Student: How does a binder cover exposed leucine, phenylalanine and proline side chains while also satisfying the arginines and backbone groups around them? That is the problem at this site on putative ferrous iron transport protein A from Bdellovibrio. The binder is a nanobody, numbered sequentially rather than by an antibody scheme.

Target: MNLHDMTIKSGQSVEITGFAGEDVLRERLHEMGLRVGSIITILGKAPFGGPLLIRFNTSFLALRKEEASCALVMLK

Starting nanobody: QLQLVESGGGLVQAGGSLRLSCTASGSNELWGWFRQGPGKEREFVAYIIWSDGTTYYADSVKGRFTISRDNAKNTLYLQMNSLKSEDTAVYYCAAVVSLYINTFVWGKGTRVTVSS

A model of the two together, with the target as the first chain:
Amino acid sequence: MNLHDMTIKSGQSVEITGFAGEDVLRERLHEMGLRVGSIITILGKAPFGGPLLIRFNTSFLALRKEEASCALVMLK
Amino acid sequence: QLQLVESGGGLVQAGGSLRLSCTASGSNELWGWFRQGPGKEREFVAYIIWSDGTTYYADSVKGRFTISRDNAKNTLYLQMNSLKSEDTAVYYCAAVVSLYINTFVWGKGTRVTVSS
Repeated sequence: MNLHDMTIKSGQSVEITGFAGEDVLRERLHEMGLRVGSIITILGKAPFGGPLLIRFNTSFLALRKEEASCALVMLK
Repeated sequence: QLQLVESGGGLVQAGGSLRLSCTASGSNELWGWFRQGPGKEREFVAYIIWSDGTTYYADSVKGRFTISRDNAKNTLYLQMNSLKSEDTAVYYCAAVVSLYINTFVWGKGTRVTVSS
């Protein structure tokens, strides 16, 4: 299940279990510091494919649909 | 580099209204408000996407807060109505210059105190 397709309530946390998709997009996620085992909190998702807002550690990130689709996650 | 300057914070009684402003020194693709209440973690409030004007609100403020922007003044607004004591916080303006960068640039914040 990837971060874009997951239906989760704002404020819920997920754990990254893997990465998939284009190498460039995976590298971008790694540049943001995201790794397998990272815990992220979902803050909000704009409708119609808009960016997903997350909290990771003490930082806030805006992920585009294609970036969020590359992160495989499970609920924690 | 993008600079954000907030204004409009102050003391207001519960049930009242207040409008926050944030002036930007340059362009951005996503612009919004966050807040941090006493003893709490910083939380998302609202944002607007520059290209199409799409807005999104945190559930705790839906129906009470309205985000808007004035393109001519490069200014973002947060209209806060029906204020509650739990809205007391330092409000931060934040922006993403490009969605390819993913991170926010932050203002220094403006304090809002809602008295009962």

Tutor: All structures and outcomes here are computed by a model, not measured. At the start, the nanobody's Phe34, Phe44, Phe104 and Trp106 cover a patch that includes target Leu43, Leu53 and Phe60. Its Tyr47 and Tyr56 lie along the target's stretch from Gly44 to Pro51, and its third binding loop, CDR3, reaches target Arg28 and Arg64. Each trial is compared with the parent, the best design so far.

Student: What does Trp31→Met/Tyr100→Ser/Ile101→Asp do?

Tutor: It scores about level with the parent and is not kept. In CDR3, Tyr100 rests against target Arg28 and Arg64, whereas serine hydrogen-bonds to Arg28 through its backbone. The new Asp101 only grazes that arginine, and binder position 31 has no lasting contact either way. The tyrosine ring seems dispensable in this combination.

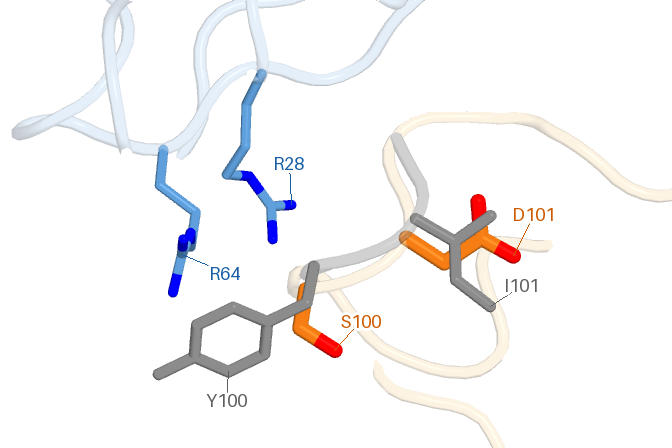
Tyr100→Ser/Ile101→Asp near target Arg28 and Arg64, with old side chains gray, new ones orange and target residues blue. Here and below, any dashes link polar atoms that lie close in one sampled model; the discussion ignores those that don't recur across predictions.

Student: And Asn102→Phe, also in CDR3?

Tutor: That scores far below the parent. Asn102 touches target Met32, pairs with the backbone of target Ala62 and hydrogen-bonds to target Glu67. With phenylalanine, the model cannot place the nanobody reliably. A bulky ring without the amide's hydrogen-bonding groups probably suits this spot poorly.

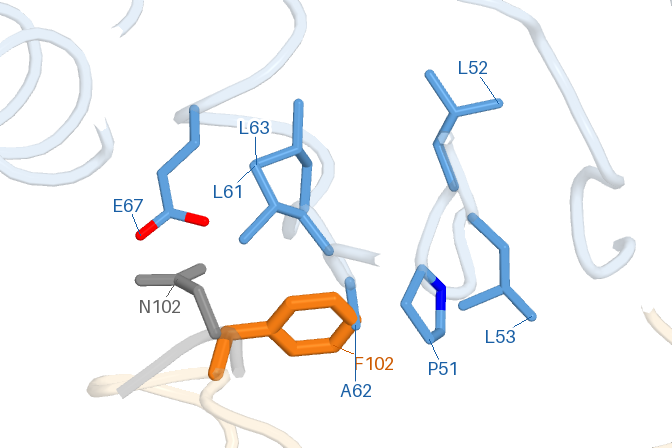
Asn102→Phe laid onto the parent's pose, near target Leu53, Ala62 and Glu67.

Student: How does Ile49→Thr/Tyr100→Asp/Thr103→Gly fare?

Tutor: By the model, it is far less likely to bind. In the parent, Ile49 leans on target Pro51, Tyr100 meets both arginines, and Thr103 skims target Phe60 and Leu61. The variant has no dependable pose to compare. Threonine is more polar than isoleucine and glycine may loosen CDR3, but no single swap can be blamed.

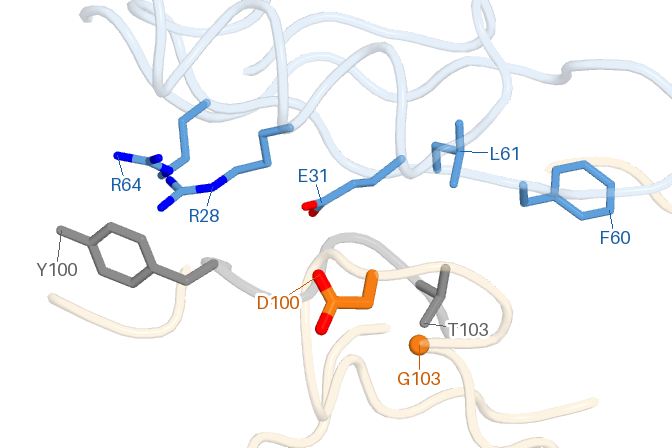
Tyr100→Asp/Thr103→Gly laid onto the parent's pose, near target Arg28, Phe60 and Arg64.

Student: What about Leu30→Arg/Tyr100→Phe/Thr103→Ser?

Tutor: Predicted binding is much weaker, and the binding geometry is uncertain. Leu30, in the nanobody's first binding loop, sits against target Pro51, so arginine would bring charge to a nonpolar contact. That may be the cost, though the loss of Tyr100's hydroxyl and Thr103's methyl from the binder could also matter.

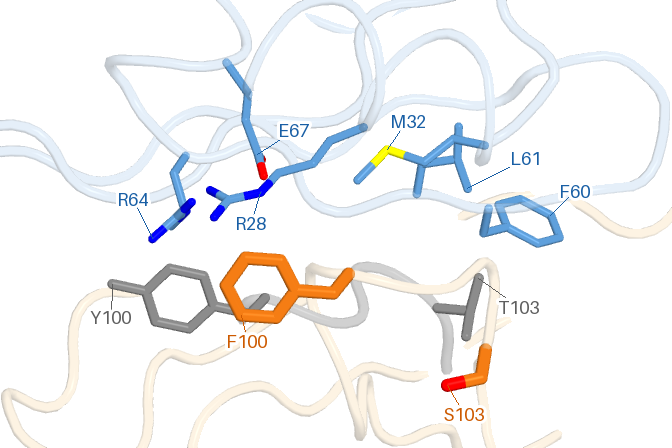
Tyr100→Phe/Thr103→Ser with target Arg28, Phe60, Leu61 and Arg64.

Student: What happens with Phe104→Thr alone?

Tutor: It scores below the parent. This CDR3 ring lies across target Leu53, Phe60, Leu61 and Ala62, all in strands. No clear pose emerges with threonine, which is probably too small and polar to cover that surface.

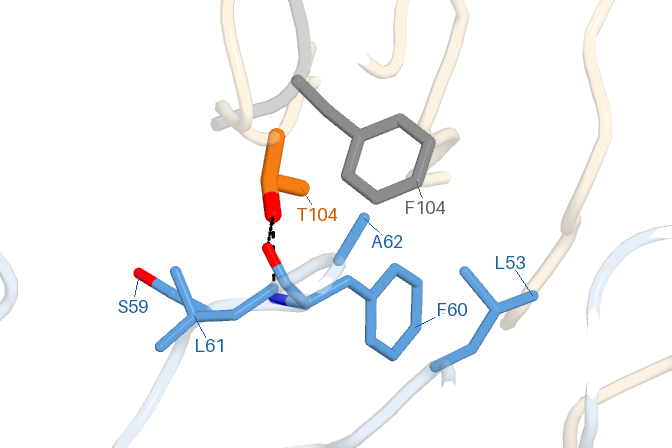
Phe104→Thr beside target Leu53, Phe60, Leu61 and Ala62.

Student: And Tyr56→Asp/Asn102→Met/Phe104→Trp?

Tutor: The variant is predicted to bind more weakly. It alters the binder's ring against target Gly44 and Lys45, its amide by target Ala62 and Glu67, and its ring on the hydrophobic strands. Without a trustworthy pose or separate swaps, whether tryptophan itself fits remains open.

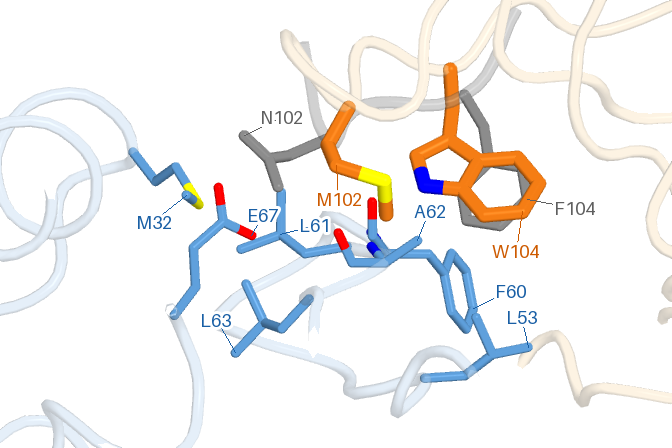
Asn102→Met/Phe104→Trp laid onto the parent's pose, near target Phe60, Ala62 and Glu67.

Student: What comes of Tyr100→Pro?

Tutor: It is less likely to bind, by the model, and finds no settled position. The ring against target Arg28 and Arg64 is gone, but the earlier combination with serine tolerates that loss. Proline also restricts the backbone and removes its NH, so an altered loop shape is a plausible cause.

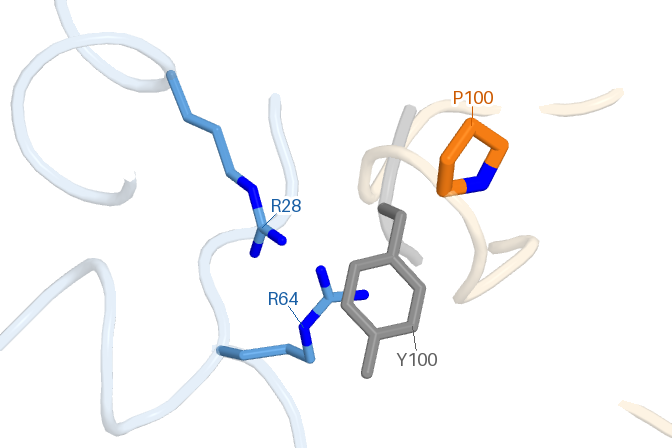
Tyr100→Pro near target Arg28 and Arg64.

Student: How about Leu30→Gln/Tyr47→Asp/Thr103→Tyr?

Tutor: This trial scores far below the parent. The binder's Tyr47 hydrogen-bonds to the backbone of target Ala46 and Pro51 while resting on Ala46 and Leu53, a reach aspartate is unlikely to match. The other swaps make a contact with target Pro51 polar and add bulk near target Phe60. No reliable structure separates these effects.

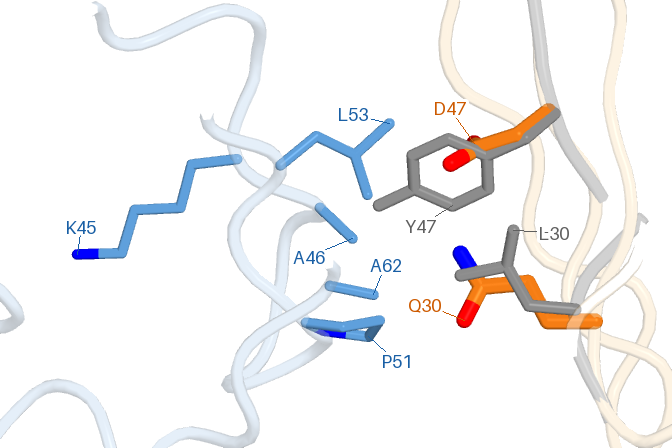
Leu30→Gln/Tyr47→Asp laid onto the parent's pose, near target Ala46, Pro51 and Leu53.

Student: What does Thr54→Ser/Leu99→Glu/Ile101→Asp give?

Tutor: It is predicted to bind more tightly and becomes the parent. The backbones of binder Asp101 and Ser98 now hydrogen-bond to target Arg64, and binder Glu29 forms a salt bridge with it. Some packing goes: Ser54 lacks threonine's contact with target Pro47, and Glu99 only brushes target Arg64, where leucine lies against both it and Pro51. Binder Tyr100 also leaves Arg64, and binder Phe104 leaves target Leu61. A more acidic CDR3 plausibly settles better around the arginine, though the swaps share the credit.

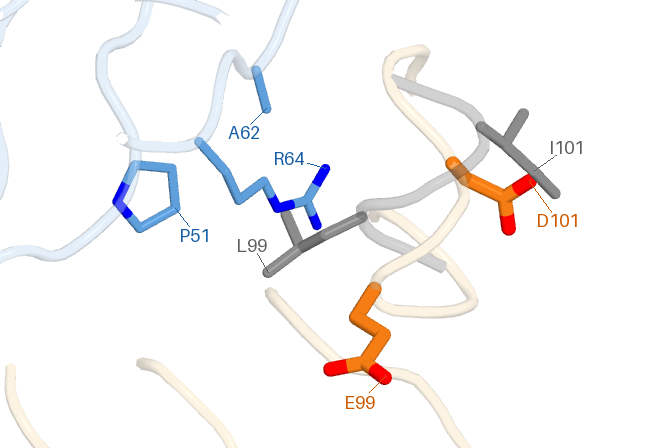
Leu99→Glu/Ile101→Asp with target Pro51, Ala62 and Arg64.

Student: From that parent, what about Trp31→Met/Asp52→Ser/Tyr100→Asp?

Tutor: It scores far above the parent, and all three swaps carry forward. None of the replaced residues holds a steady target contact, and of the new ones only Asp100 lightly touches target Arg28. Elsewhere, binder Tyr47 gains contact with target Lys45, and binder Ser54 hydrogen-bonds to the backbone of target Pro47. Negative charge near the arginines may help, but the contacts hardly explain so large a gain. Tyr100→Asp also appears in an earlier losing combination, so its company matters.

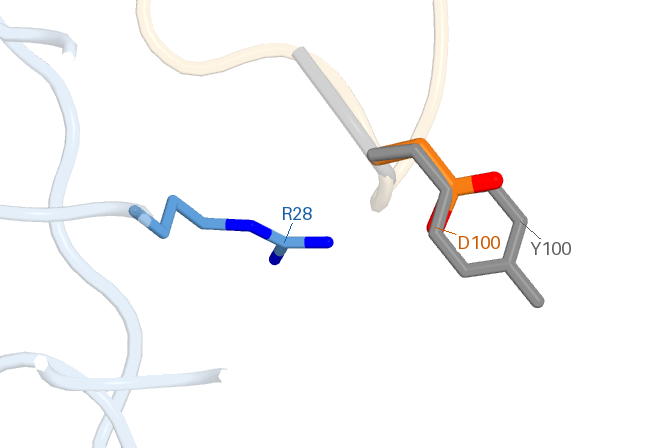
Tyr100→Asp beside target Arg28.

Student: And Ser54→Thr/Asp101→Ile/Asn102→Gly?

Tutor: The model makes it far less likely to bind and offers no convincing pose. Two swaps restore starting residues at positions that now hydrogen-bond to target Pro47 and Arg64. Glycine could still pair with the backbone of target Ala62, but it is more flexible and has no side chain for target Met32 or Glu67. Any of these changes could contribute.

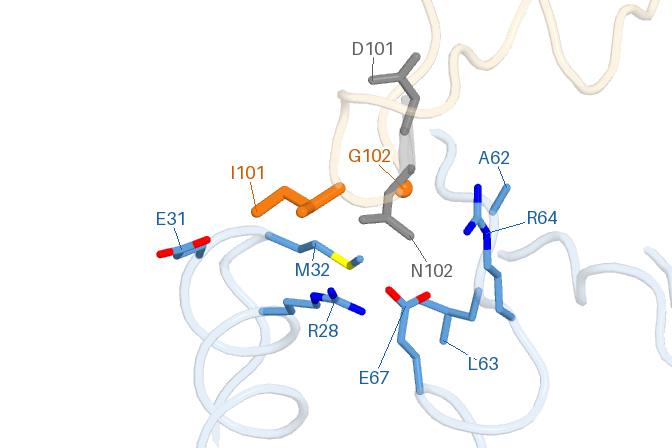
Asp101→Ile/Asn102→Gly with target Met32, Ala62, Arg64 and Glu67.

Student: What does Tyr47→Thr do by itself?

Tutor: It is predicted to bind far more weakly. The tyrosine lies against target Lys45, Ala46 and Leu53 and hydrogen-bonds to the target loop's backbone, while the threonine variant cannot be placed with confidence. Threonine has a hydroxyl too, so what counts is probably the ring, which covers surface and holds its hydroxyl farther out.

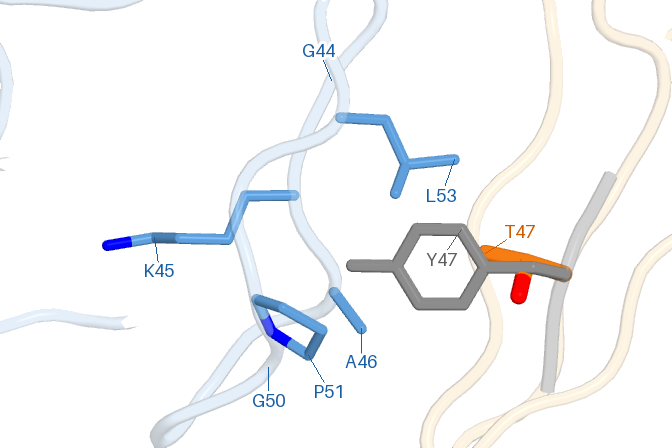
Tyr47→Thr laid onto the parent's pose, near target Lys45, Ala46, Pro51 and Leu53.

Student: How does Trp50→Thr/Val97→Pro/Glu99→Phe turn out?

Tutor: It scores far below the parent. Binder Phe99 keeps the backbone hydrogen bond that Glu99 by now makes to target Arg64, and adds packing against that arginine and target Pro51. Other contacts appear, including a salt bridge from binder Asp100 to Arg64. Yet binder Leu30, Tyr47 and Ser54 lose their respective contacts with target Pro51, Lys45 and Pro47. Binder positions 50 and 97 have no steady contact before or after, but might affect loop shape.

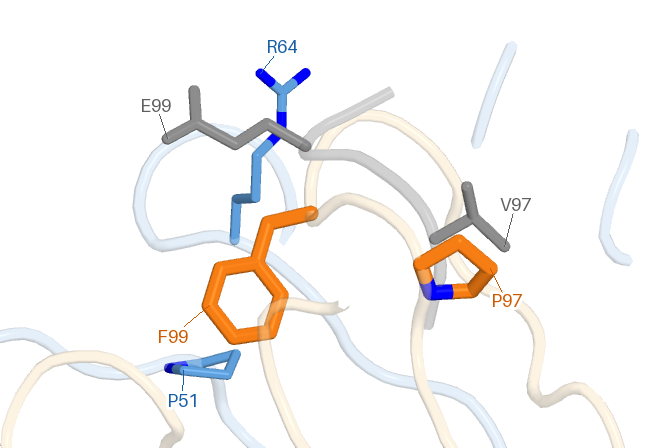
Val97→Pro/Glu99→Phe near target Pro51 and Arg64.

Student: What about Ser98→Thr/Asp100→Ala/Asn102→His?

Tutor: Much weaker binding is predicted. His102 preserves most of asparagine's contacts but drops a hydrogen bond to the backbone of target Ala62. Binder positions 98 and 101 lose their backbone bonds to target Arg64, binder Ser54 releases target Pro47, and alanine removes a negative charge. The polar network seems to loosen as a whole, so histidine alone cannot be blamed.

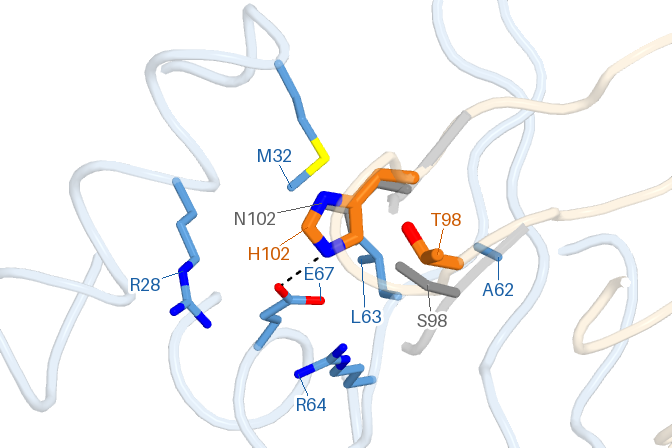
Ser98→Thr/Asn102→His with target Met32, Ala62, Arg64 and Glu67.

Student: And Tyr56→Phe/Glu99→Leu/Thr103→Val?

Tutor: That design is far less likely to bind, by the model. The binder's ring at 56 shifts from target Gly44, Lys45 and Ala46 to Ala46 and Pro47. Its Leu99 trades the backbone bond to target Arg64 for packing there and on Pro51, while its Val103 stays marginal. Again binder Asp100 gains a salt bridge to Arg64 while binder Leu30, Tyr47 and Ser54 lose contacts with the target loop. Each swap removes a polar group, and together they may shift how the nanobody sits.

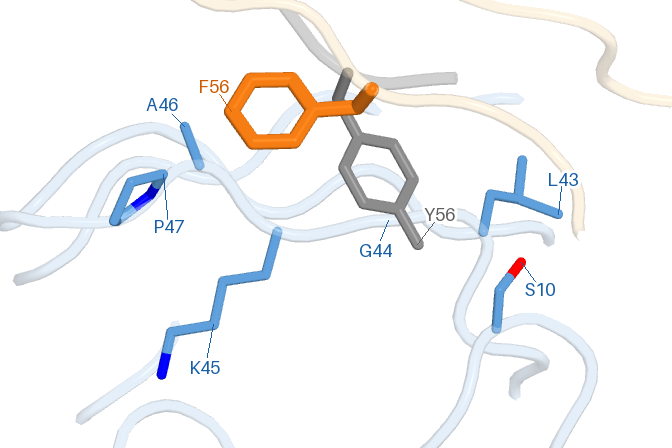
Tyr56→Phe beside target Gly44, Lys45, Ala46 and Pro47.

Student: What does Ile49→Val do?

Tutor: It scores above the parent and is kept. In the nanobody's second binding loop, Ile49 presses against target Gly50 and Pro51. Valine, one carbon smaller, only grazes those and target Ala46, while binder Tyr47 gains packing against Pro51. The smaller side chain may let the target loop settle against the tyrosine.

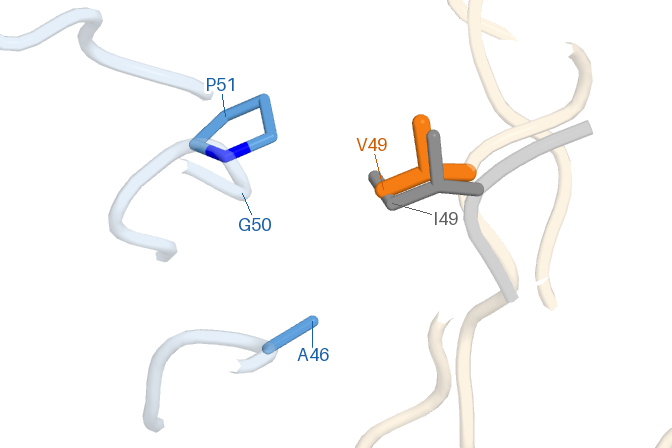
Ile49→Val near target Ala46, Gly50 and Pro51.

Student: Which design is best overall?

Tutor: That one, which scores far above the start and carries Trp31→Met/Ile49→Val/Asp52→Ser/Thr54→Ser/Leu99→Glu/Tyr100→Asp/Ile101→Asp.

Final nanobody: QLQLVESGGGLVQAGGSLRLSCTASGSNELMGWFRQGPGKEREFVAYIVWSSGSTYYADSVKGRFTISRDNAKNTLYLQMNSLKSEDTAVYYCAAVVSEDDNTFVWGKGTRVTVSS

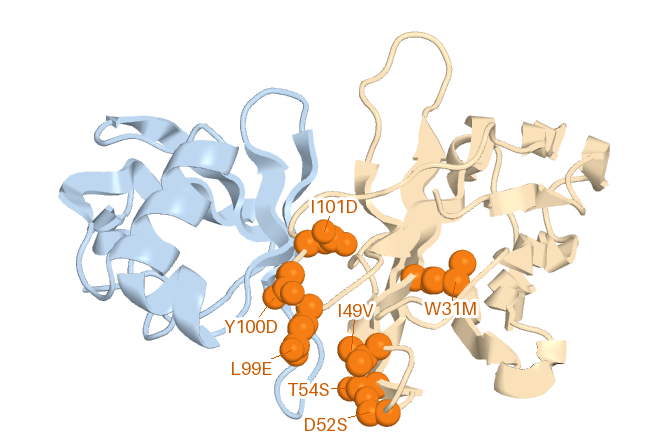
The final complex, with the target pale blue, the binder pale orange and side chains that differ from the start as orange spheres.

Student: So what does this target want from a binder?

Tutor: The predictions favor aromatic cover for target Leu43, Leu53 and Phe60, supplied by binder Phe34, Phe44, Phe104 and Trp106, though only Phe104 is varied here. Along the target loop from Lys45 to Pro51, they favor binder Tyr47 for both packing and hydrogen bonds, with a compact valine at 49. At target Ala62 and Glu67, they favor the small amide of binder Asn102.

Evidence from combined swaps also points to binder Ser54 and Tyr56, and to acidic residues at 99 to 101 near the target's arginines. Target Arg64 is held by CDR3 backbone groups and binder Glu29, so loop shape probably matters alongside charge.

The predictions argue against threonine in place of the binder's rings at 47 and 104, a bulky ring at 102, proline at 100, and combinations that make 99 hydrophobic, even when they add packing or a salt bridge.